Designing a minibinder against a single-stranded DNA-binding protein

The target was the single-stranded DNA-binding protein of Faecalibaculum rodentium.

Target sequence: MLNVFCISGTVINKPELTVMPYDIKQCEITIAVKRPYANAQGIYEDDLITLETWRGLADIASLIAPGTRINATGRVDARINEKRPTERPQYAFVTTRLDIVS

Starting binder: GRQEELEEQFAQFAQYFQNAINELREYISQGDDEQAEAVAAAFSANAEEAAKAFMEQLEEQFGLSAEERDQFEFAMEAMMNEIDRVLFDFFNS

The two are predicted to dock like this:
């Protein structure tokens, strides 16, 4: 079964590491991905995509500075509100590989 | 055949993760934080080593191709990540 995303963008947040019991670590990175077309004012707007990293990759992600260009690969994870299971799932970009573009 | 046997053994092992997730969610829904944490602790202590031992077992029994190993490692990573996410949400609540 195929479930893969590949996205490139520029980091716009200061990624911060969150550590929970049992050494569970998470870091979110938000990247700006430029749209391939201009708006009515001739400006190429960005899509903001939040990437989710876990454990050792979260340590690496937490060290990335805003303004860094990255390539991210991972899977799209669908998350369902158990209280309202018929509503549209929330989607997370669970990142398994990060490459710094320089 | 070989492929069916391989997938069946992986599915039996994957039930180990699914049982842990189901138990955790059940205790959380009941407000039984003590039991939820007990499941969390037991799984956290044992899951990574059990996964490694199982993958070694598959390799020994079937002689996995590089593609087969990548496929099963990808699936294993996804399952362990689901546990991490459920635990993260529990502790972060």
């Amino acid at each position: 079964m195929l479930n893969v995303f590949c996205i490139s963008g520029t980091v716009i947040n200061k990624p911060e590491l969150t550590v929970m019991p049992y050494d569970i670590k998470q870091c979110e990175i938000t990247i700006a991905v430029k749209r391939p077309y201009a708006n009515a004012q001739g400006i190429y707007e960005d899509d903001l995509i939040t990437l989710e990293t876990w454990r050792g990759l979260a340590d690496i992600a937490s060290l990335i500075a805003p303004g860094t260009r990255i390539n991210a690969t991972g899977r799209v994870d669908a998350r369902i509100n158990e209280k309202r299971p018929t509503e549209r799932p929330q989607y997370a970009f669970v990142t398994t590989r990060l490459d710094i573009v320089s | 055949g070989r492929q069916e046997e391989l997938e069946e053994q992986f599915a039996q092992f994957a039930q180990y993760f699914q049982n842990a997730i189901n138990e955790l969610r059940e205790y959380i829904s009941q407000g039984d934080d003590e039991q939820a944490e007990a499941v969390a602790a037991a799984f956290s202590a044992n899951a990574e080593e059990a996964a490694k031992a199982f993958m070694e077992q598959l390799e020994e029994q079937f002689g996995l191709s590089a593609e087969e190993r990548d496929q099963f490692e990808f699936a294993m990573e996804a399952m362990m990540n689901e546990i991490d996410r459920v635990l993260f949400d529990f502790f972060n609540s």

All structures and binding effects here are model predictions, and experiments might show something different.

The first candidate, L87F+F88W+F91Y in the binder's third helix, was predicted to impair binding. F87 reached the target's M20 and Y22 as well as I24, but W88 lost the contact that F88 had made with I24, and Y91 no longer lay against Y22. Larger side chains may have fitted this mostly hydrophobic patch less well.

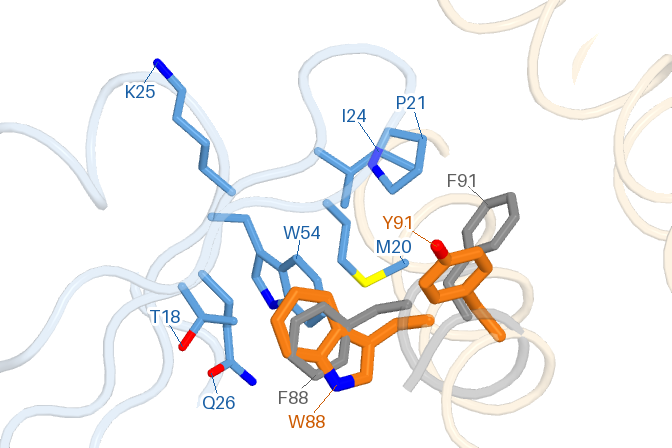
F88W and F91Y near target M20, P21, I24 and W54, with old side chains gray, new ones orange and target residues blue. The close-ups each come from a single predicted structure, whose polar contacts are dashed; the text goes by what most predictions agree on, which may be fewer bonds.

With E37Y+D84P+F88L, predicted affinity was far lower, and the binder could not be placed reliably. In the parent, D84 formed a salt bridge with target R55, while F88 lay against target T18, M20, I24, Q26 and W54. Proline tends to disrupt a helix, and leucine covers less surface than phenylalanine, so either could have contributed.

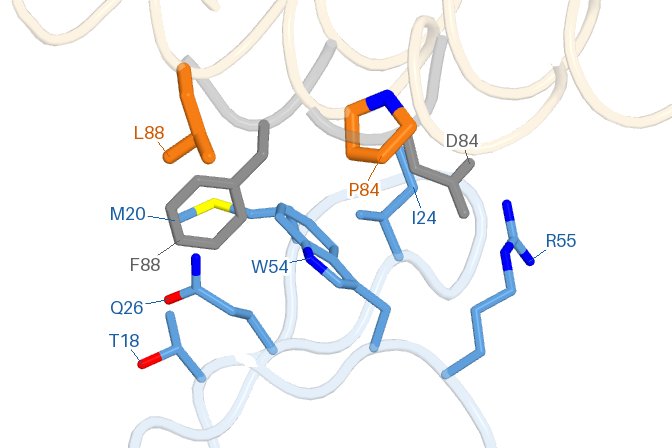
F88L and D84P, laid onto the parent's pose, near target M20, I24, W54 and R55.

D84N+L87K+F91L was also predicted to be strongly deleterious, leaving the binding mode uncertain. It put a charge where L87 had touched the target's hydrophobic I24, neutralized position 84, and removed the ring that had rested on target M20, P21 and Y22.

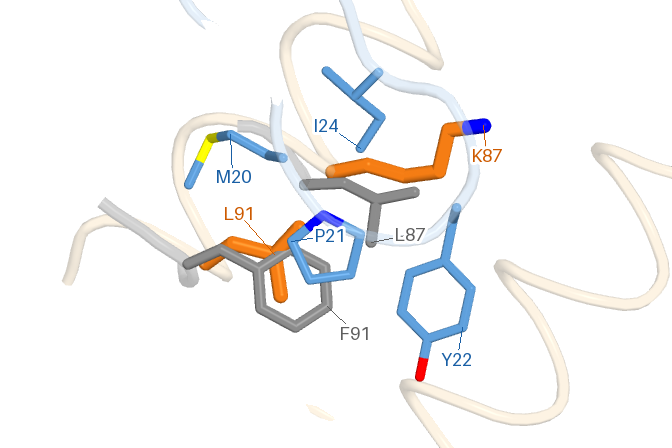
F91L and L87K beside target M20, P21, Y22 and I24.

The modelled interface deteriorated sharply with A41V+F74Y+F91I, and no dependable complex emerged. Binder A41, in the second helix, had touched target Y22, whereas F74 only grazed target N3. Valine and isoleucine branch close to the backbone and may have sat awkwardly in these helices.

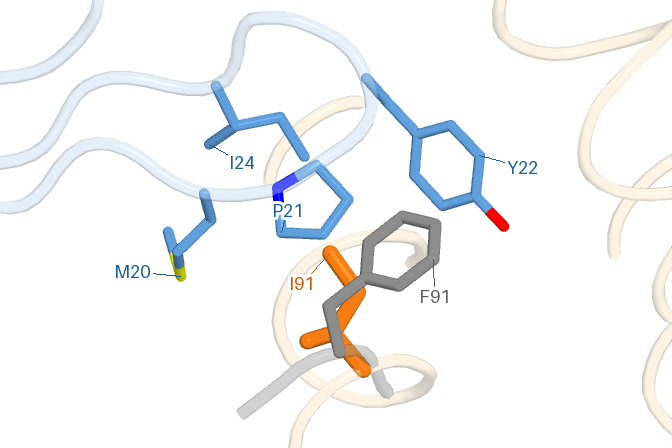
F91I with target M20, P21, Y22 and I24.

S44W+L87Q+F91M was predicted to impair binding severely, again without a reliable structure. The small S44 had sat against target Y22, where tryptophan might not fit. Glutamine offered target I24 a polar neighbor, and methionine replaced a flat ring with a flexible chain.

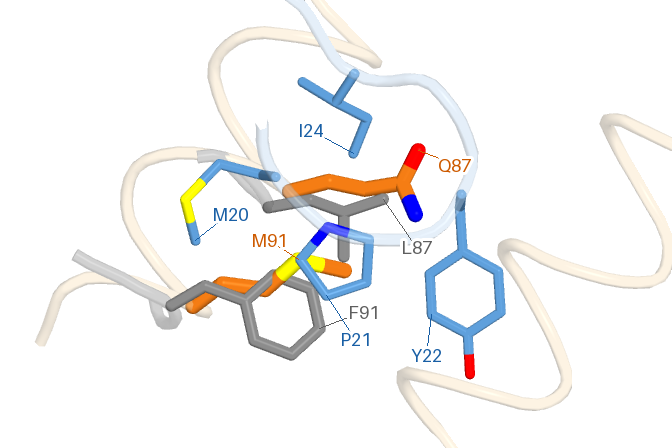
F91M and L87Q near target M20, P21, Y22 and I24.

Predicted affinity was lower for S44T+R85Q+F88W, whose placement was uncertain. The parent's R85 lay on target W54 and paired with target D77, despite the like charge of target R79 nearby. Glutamine could not keep that salt bridge, although the other changes may also have mattered.

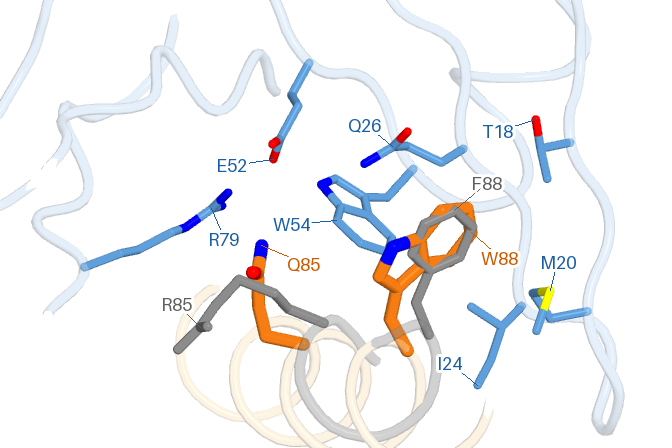
F88W and R85Q among target M20, Q26, E52, W54 and R79.

E37H+N81D was predicted to be deleterious. Binder E37 had only brushed target Y22, while N81 touched target W54 and hydrogen-bonded to R75. With no trustworthy structure for this candidate, the cause remained unclear.

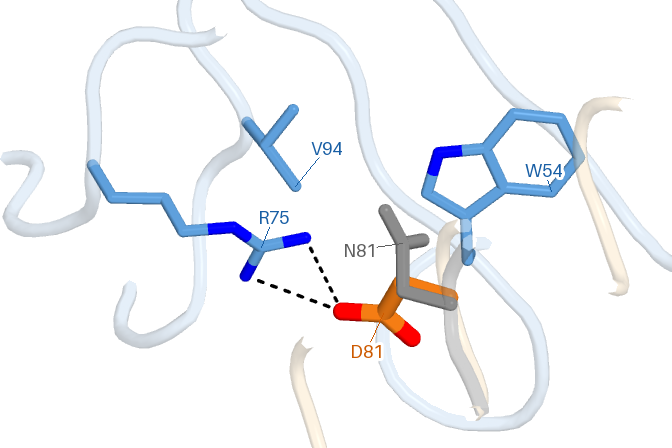
N81D near target W54, R75 and V94.

For E37H+E48D+E77I, the modelled interface improved. H37 lay against target Y22 and hydrogen-bonded to it, and D48 formed a salt bridge with target R55 that E48 had lacked. In the third helix, I77 settled on target T96, which the glutamate had scarcely reached. Binder A40 and S44 gained contacts with target Y22, and F74 with V4, although A78 left R75. The gain probably reflected this broader contact. Histidine 37 had now appeared with opposite outcomes, showing how much accompanying changes can matter. This candidate became the parent.

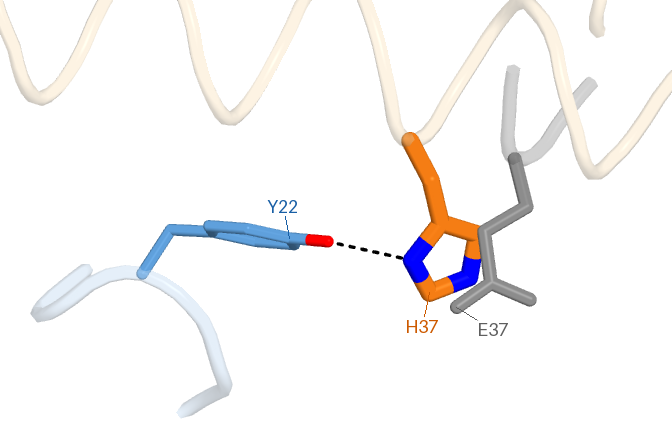
E37H beside target Y22.

A40Y+I77L+F91I was predicted to impair binding. Y40 touched target I24 as well as Y22, and L77 stayed on T96. However, I91 lost target Y22, binder S44 lost its hydrogen bond to that residue's backbone, and binder N92 left M20. A looser hold on the Y22 loop may have outweighed the new contacts.

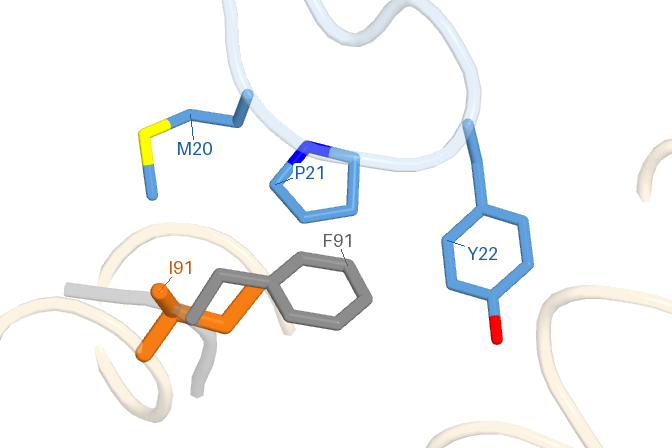
F91I against target M20, P21 and Y22.

D84E+R85Q+F88I gave a much lower predicted affinity and no well-defined complex. All three positions had touched target W54. Glutamate preserved the charge at 84, but the candidate gave up both the arginine paired with target D77 and the broadly contacting ring at 88.

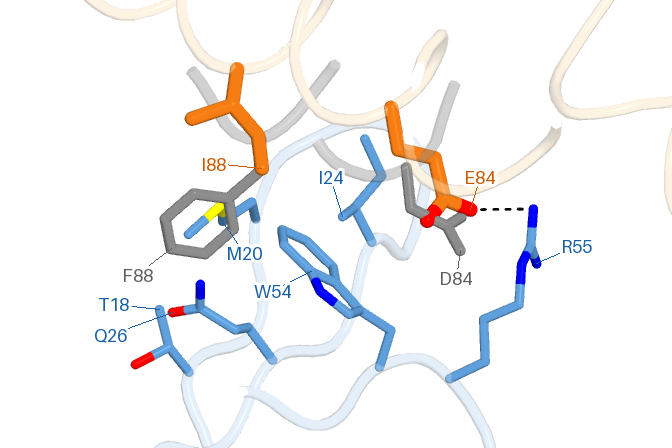
F88I and D84E near target M20, I24, W54 and R55.

A large predicted loss of binding followed A40S+F74L+R85H, with the binder's position unresolved. In this parent, A40 touched target Y22 and F74 covered target V4, G74 and R75. Leucine may have covered that surface poorly, and the shorter, mostly neutral histidine was unlikely to replace arginine opposite target D77.

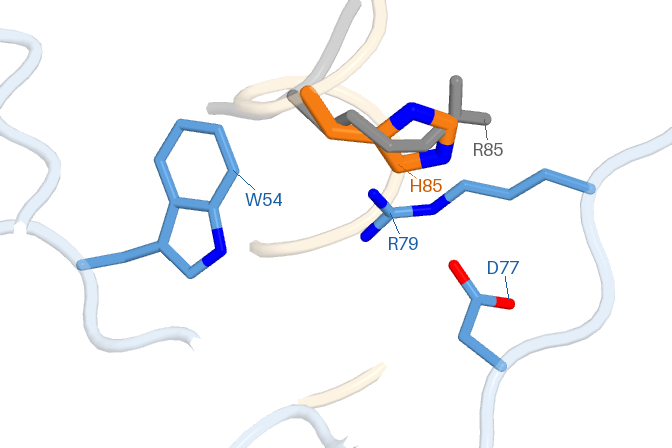
R85H with target W54, D77 and R79.

E5R+D33K+D84A was predicted to be strongly beneficial. Binder positions 5 and 33 had no stable target contacts before or after. A84 gave up the salt bridge to target R55 but still touched W54 and R55. Meanwhile binder F43 gained target I24, F74 gained T96 and M80 gained R55, while N81 left V94. A small, helix-favoring alanine may have allowed a closer fit, but the binder also became less negative, and the contacts could not separate these effects. All three changes were carried forward.

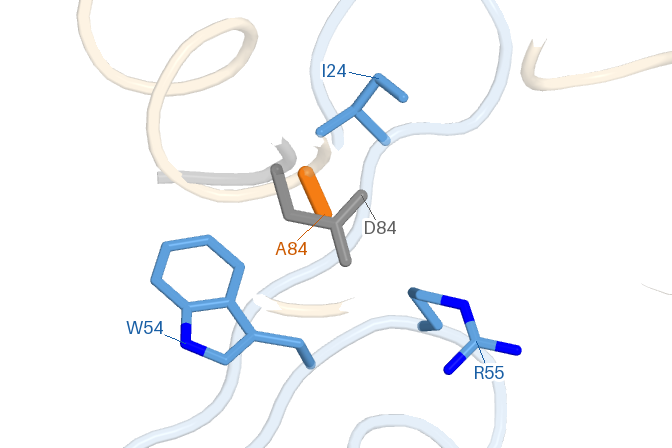
D84A near target I24, W54 and R55.

The modelled interface deteriorated with A40G+A41Y+N92S. Y41 and S92 kept their predecessors' contacts with target Y22 and M20, respectively, but G40 hardly reached Y22. Losing the alanine methyl group may have cost both packing and helix stability.

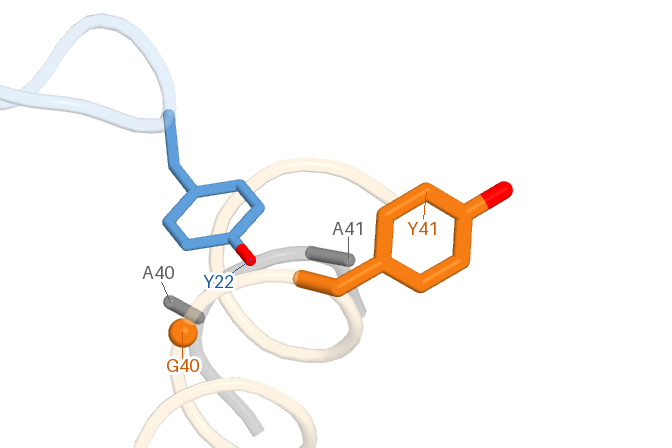
A41Y and A40G around target Y22.

Predicted affinity was higher with A51E+A78N. Binder A51 had made no lasting contact, whereas E51 reached from the second helix to form a salt bridge with target R55. N78 lay against target R75, which alanine had only skimmed. These additions apparently outweighed a lost hydrogen bond between binder N81 and target R55, and the candidate became the parent.

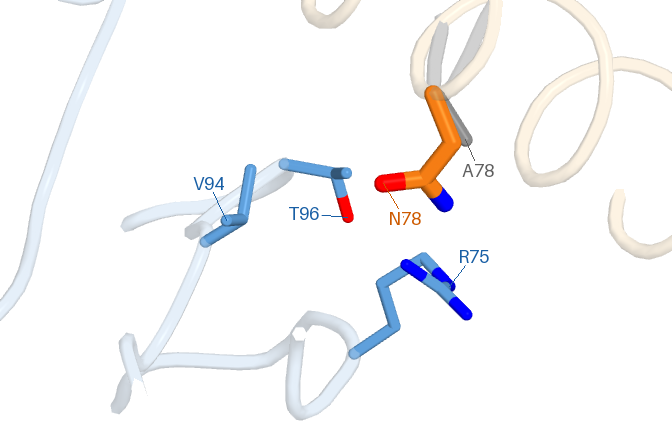
A78N near target R75, V94 and T96.

E67Q+F74D+N81D was predicted to impair binding. Binder position 67 stayed clear of the target. D81 paired with target R55, and D74, D70 and E73 of the binder all paired with target R97. Yet the packing of F74 on target V4, G74, R75 and T96 disappeared, and binder A84 left W54. Exposed salt bridges compete with water and may have been a poor exchange for the ring.

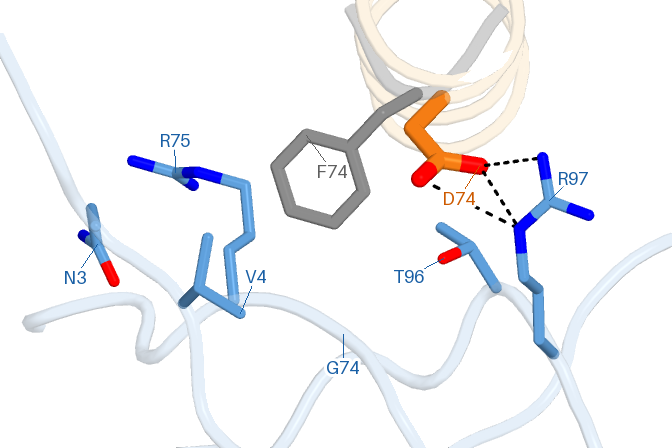
F74D among target V4, G74, R75, T96 and R97.

D48S+R85T+F88Y was predicted to be highly deleterious, and it yielded no credible binding mode. It removed the binder side chains that formed salt bridges from 48 to target R55 and from 85 to target D77. It also added a hydroxyl to a ring surrounded largely by nonpolar atoms.

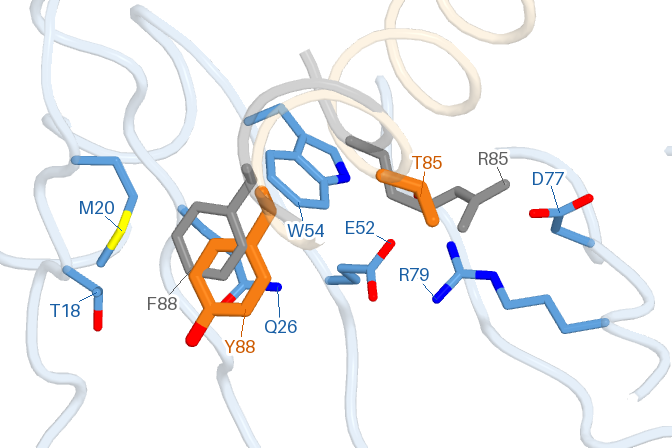
F88Y and R85T, overlaid on the parent's pose, near target M20, Q26, W54 and D77.

M80V+N81D+F90Y was predicted to improve binding. V80 touched target R55 as methionine had, and position 90 made no consistent contact. D81 kept target W54 and added a salt bridge to R55, although binder F74 lost T96 and A84 lost W54. The salt bridge was a plausible contributor, but N81D had also appeared in two candidates with lower predicted affinity, so any benefit probably depended on context, such as having both F74 and A84. This became the parent.

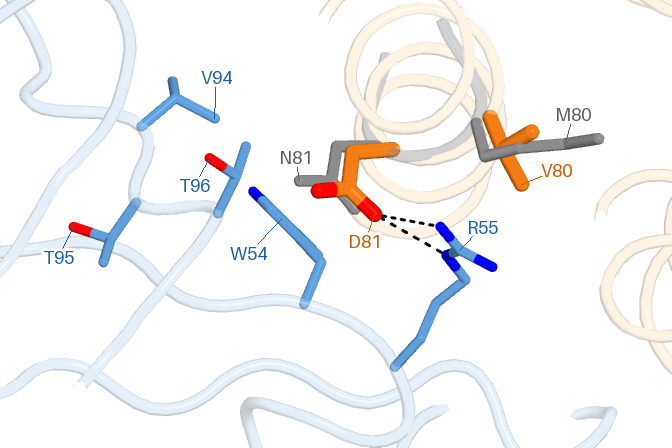
N81D and M80V near target W54, R55, V94 and T96.

With N78H+R85Y+F91Y, predicted affinity fell steeply and the complex could not be modelled with confidence. The parent's N78 had hydrogen-bonded to target R75, R85 had paired with target D77, and F91 had covered target M20, P21 and Y22. Any of these interactions might have suffered, so the parent was kept.

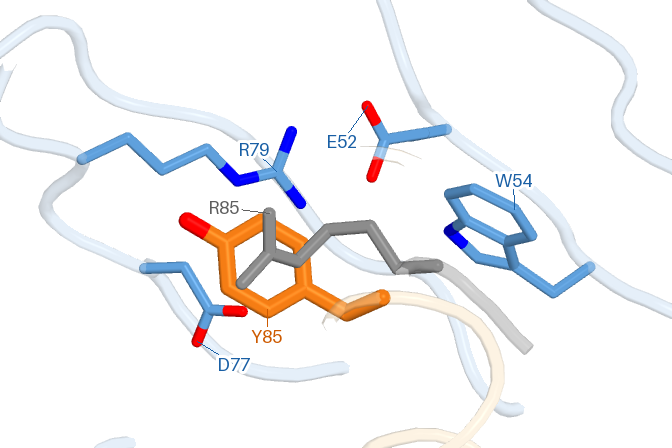
R85Y beside target E52, W54, D77 and R79.

The best design therefore carried E5R+D33K+E37H+E48D+A51E+E77I+A78N+M80V+N81D+D84A+F90Y. Its modelled interface was confident, and its predicted affinity was far higher than that of the starting binder.

Best design: GRQERLEEQFAQFAQYFQNAINELREYISQGDKEQAHAVAAAFSANADEAEKAFMEQLEEQFGLSAEERDQFEFAMINMVDEIARVLFDYFNS

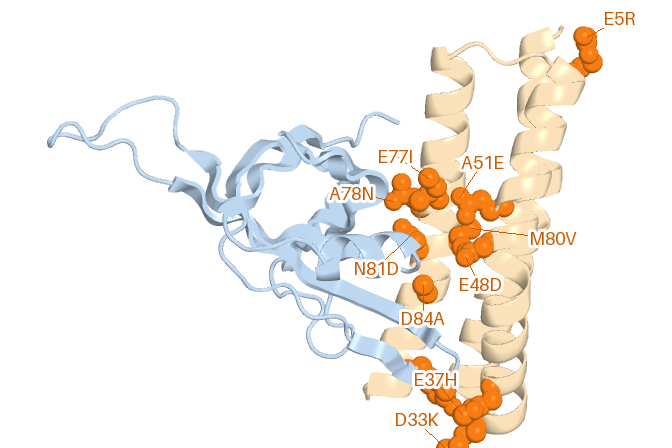
The final complex, with the target pale blue, the binder pale orange and side chains that differ from the start as orange spheres.

For this target, the predictions favor a hydrophobic face on the binder's third helix: F88 against target M20, I24 and W54, F91 against M20, P21 and Y22, L87 on I24, and F74 and I77 toward V4 and T96. On the second helix, they favor H37 and small residues at 40, 41 and 44 around target Y22. Target R55 appears to suit acidic partners at binder 48, 51 and 81, with alanine close by at 84, while binder R85 pairs with target D77 and N78 hydrogen-bonds to target R75.

The predictions argue against replacing binder F74, R85, L87, F88 or F91, even with similar side chains, since every candidate that did so fared worse. They also discourage bulky residues crowding target Y22 and trading aromatic packing for exposed salt bridges. Because changes always came in groups, these preferences remain inferences about individual positions.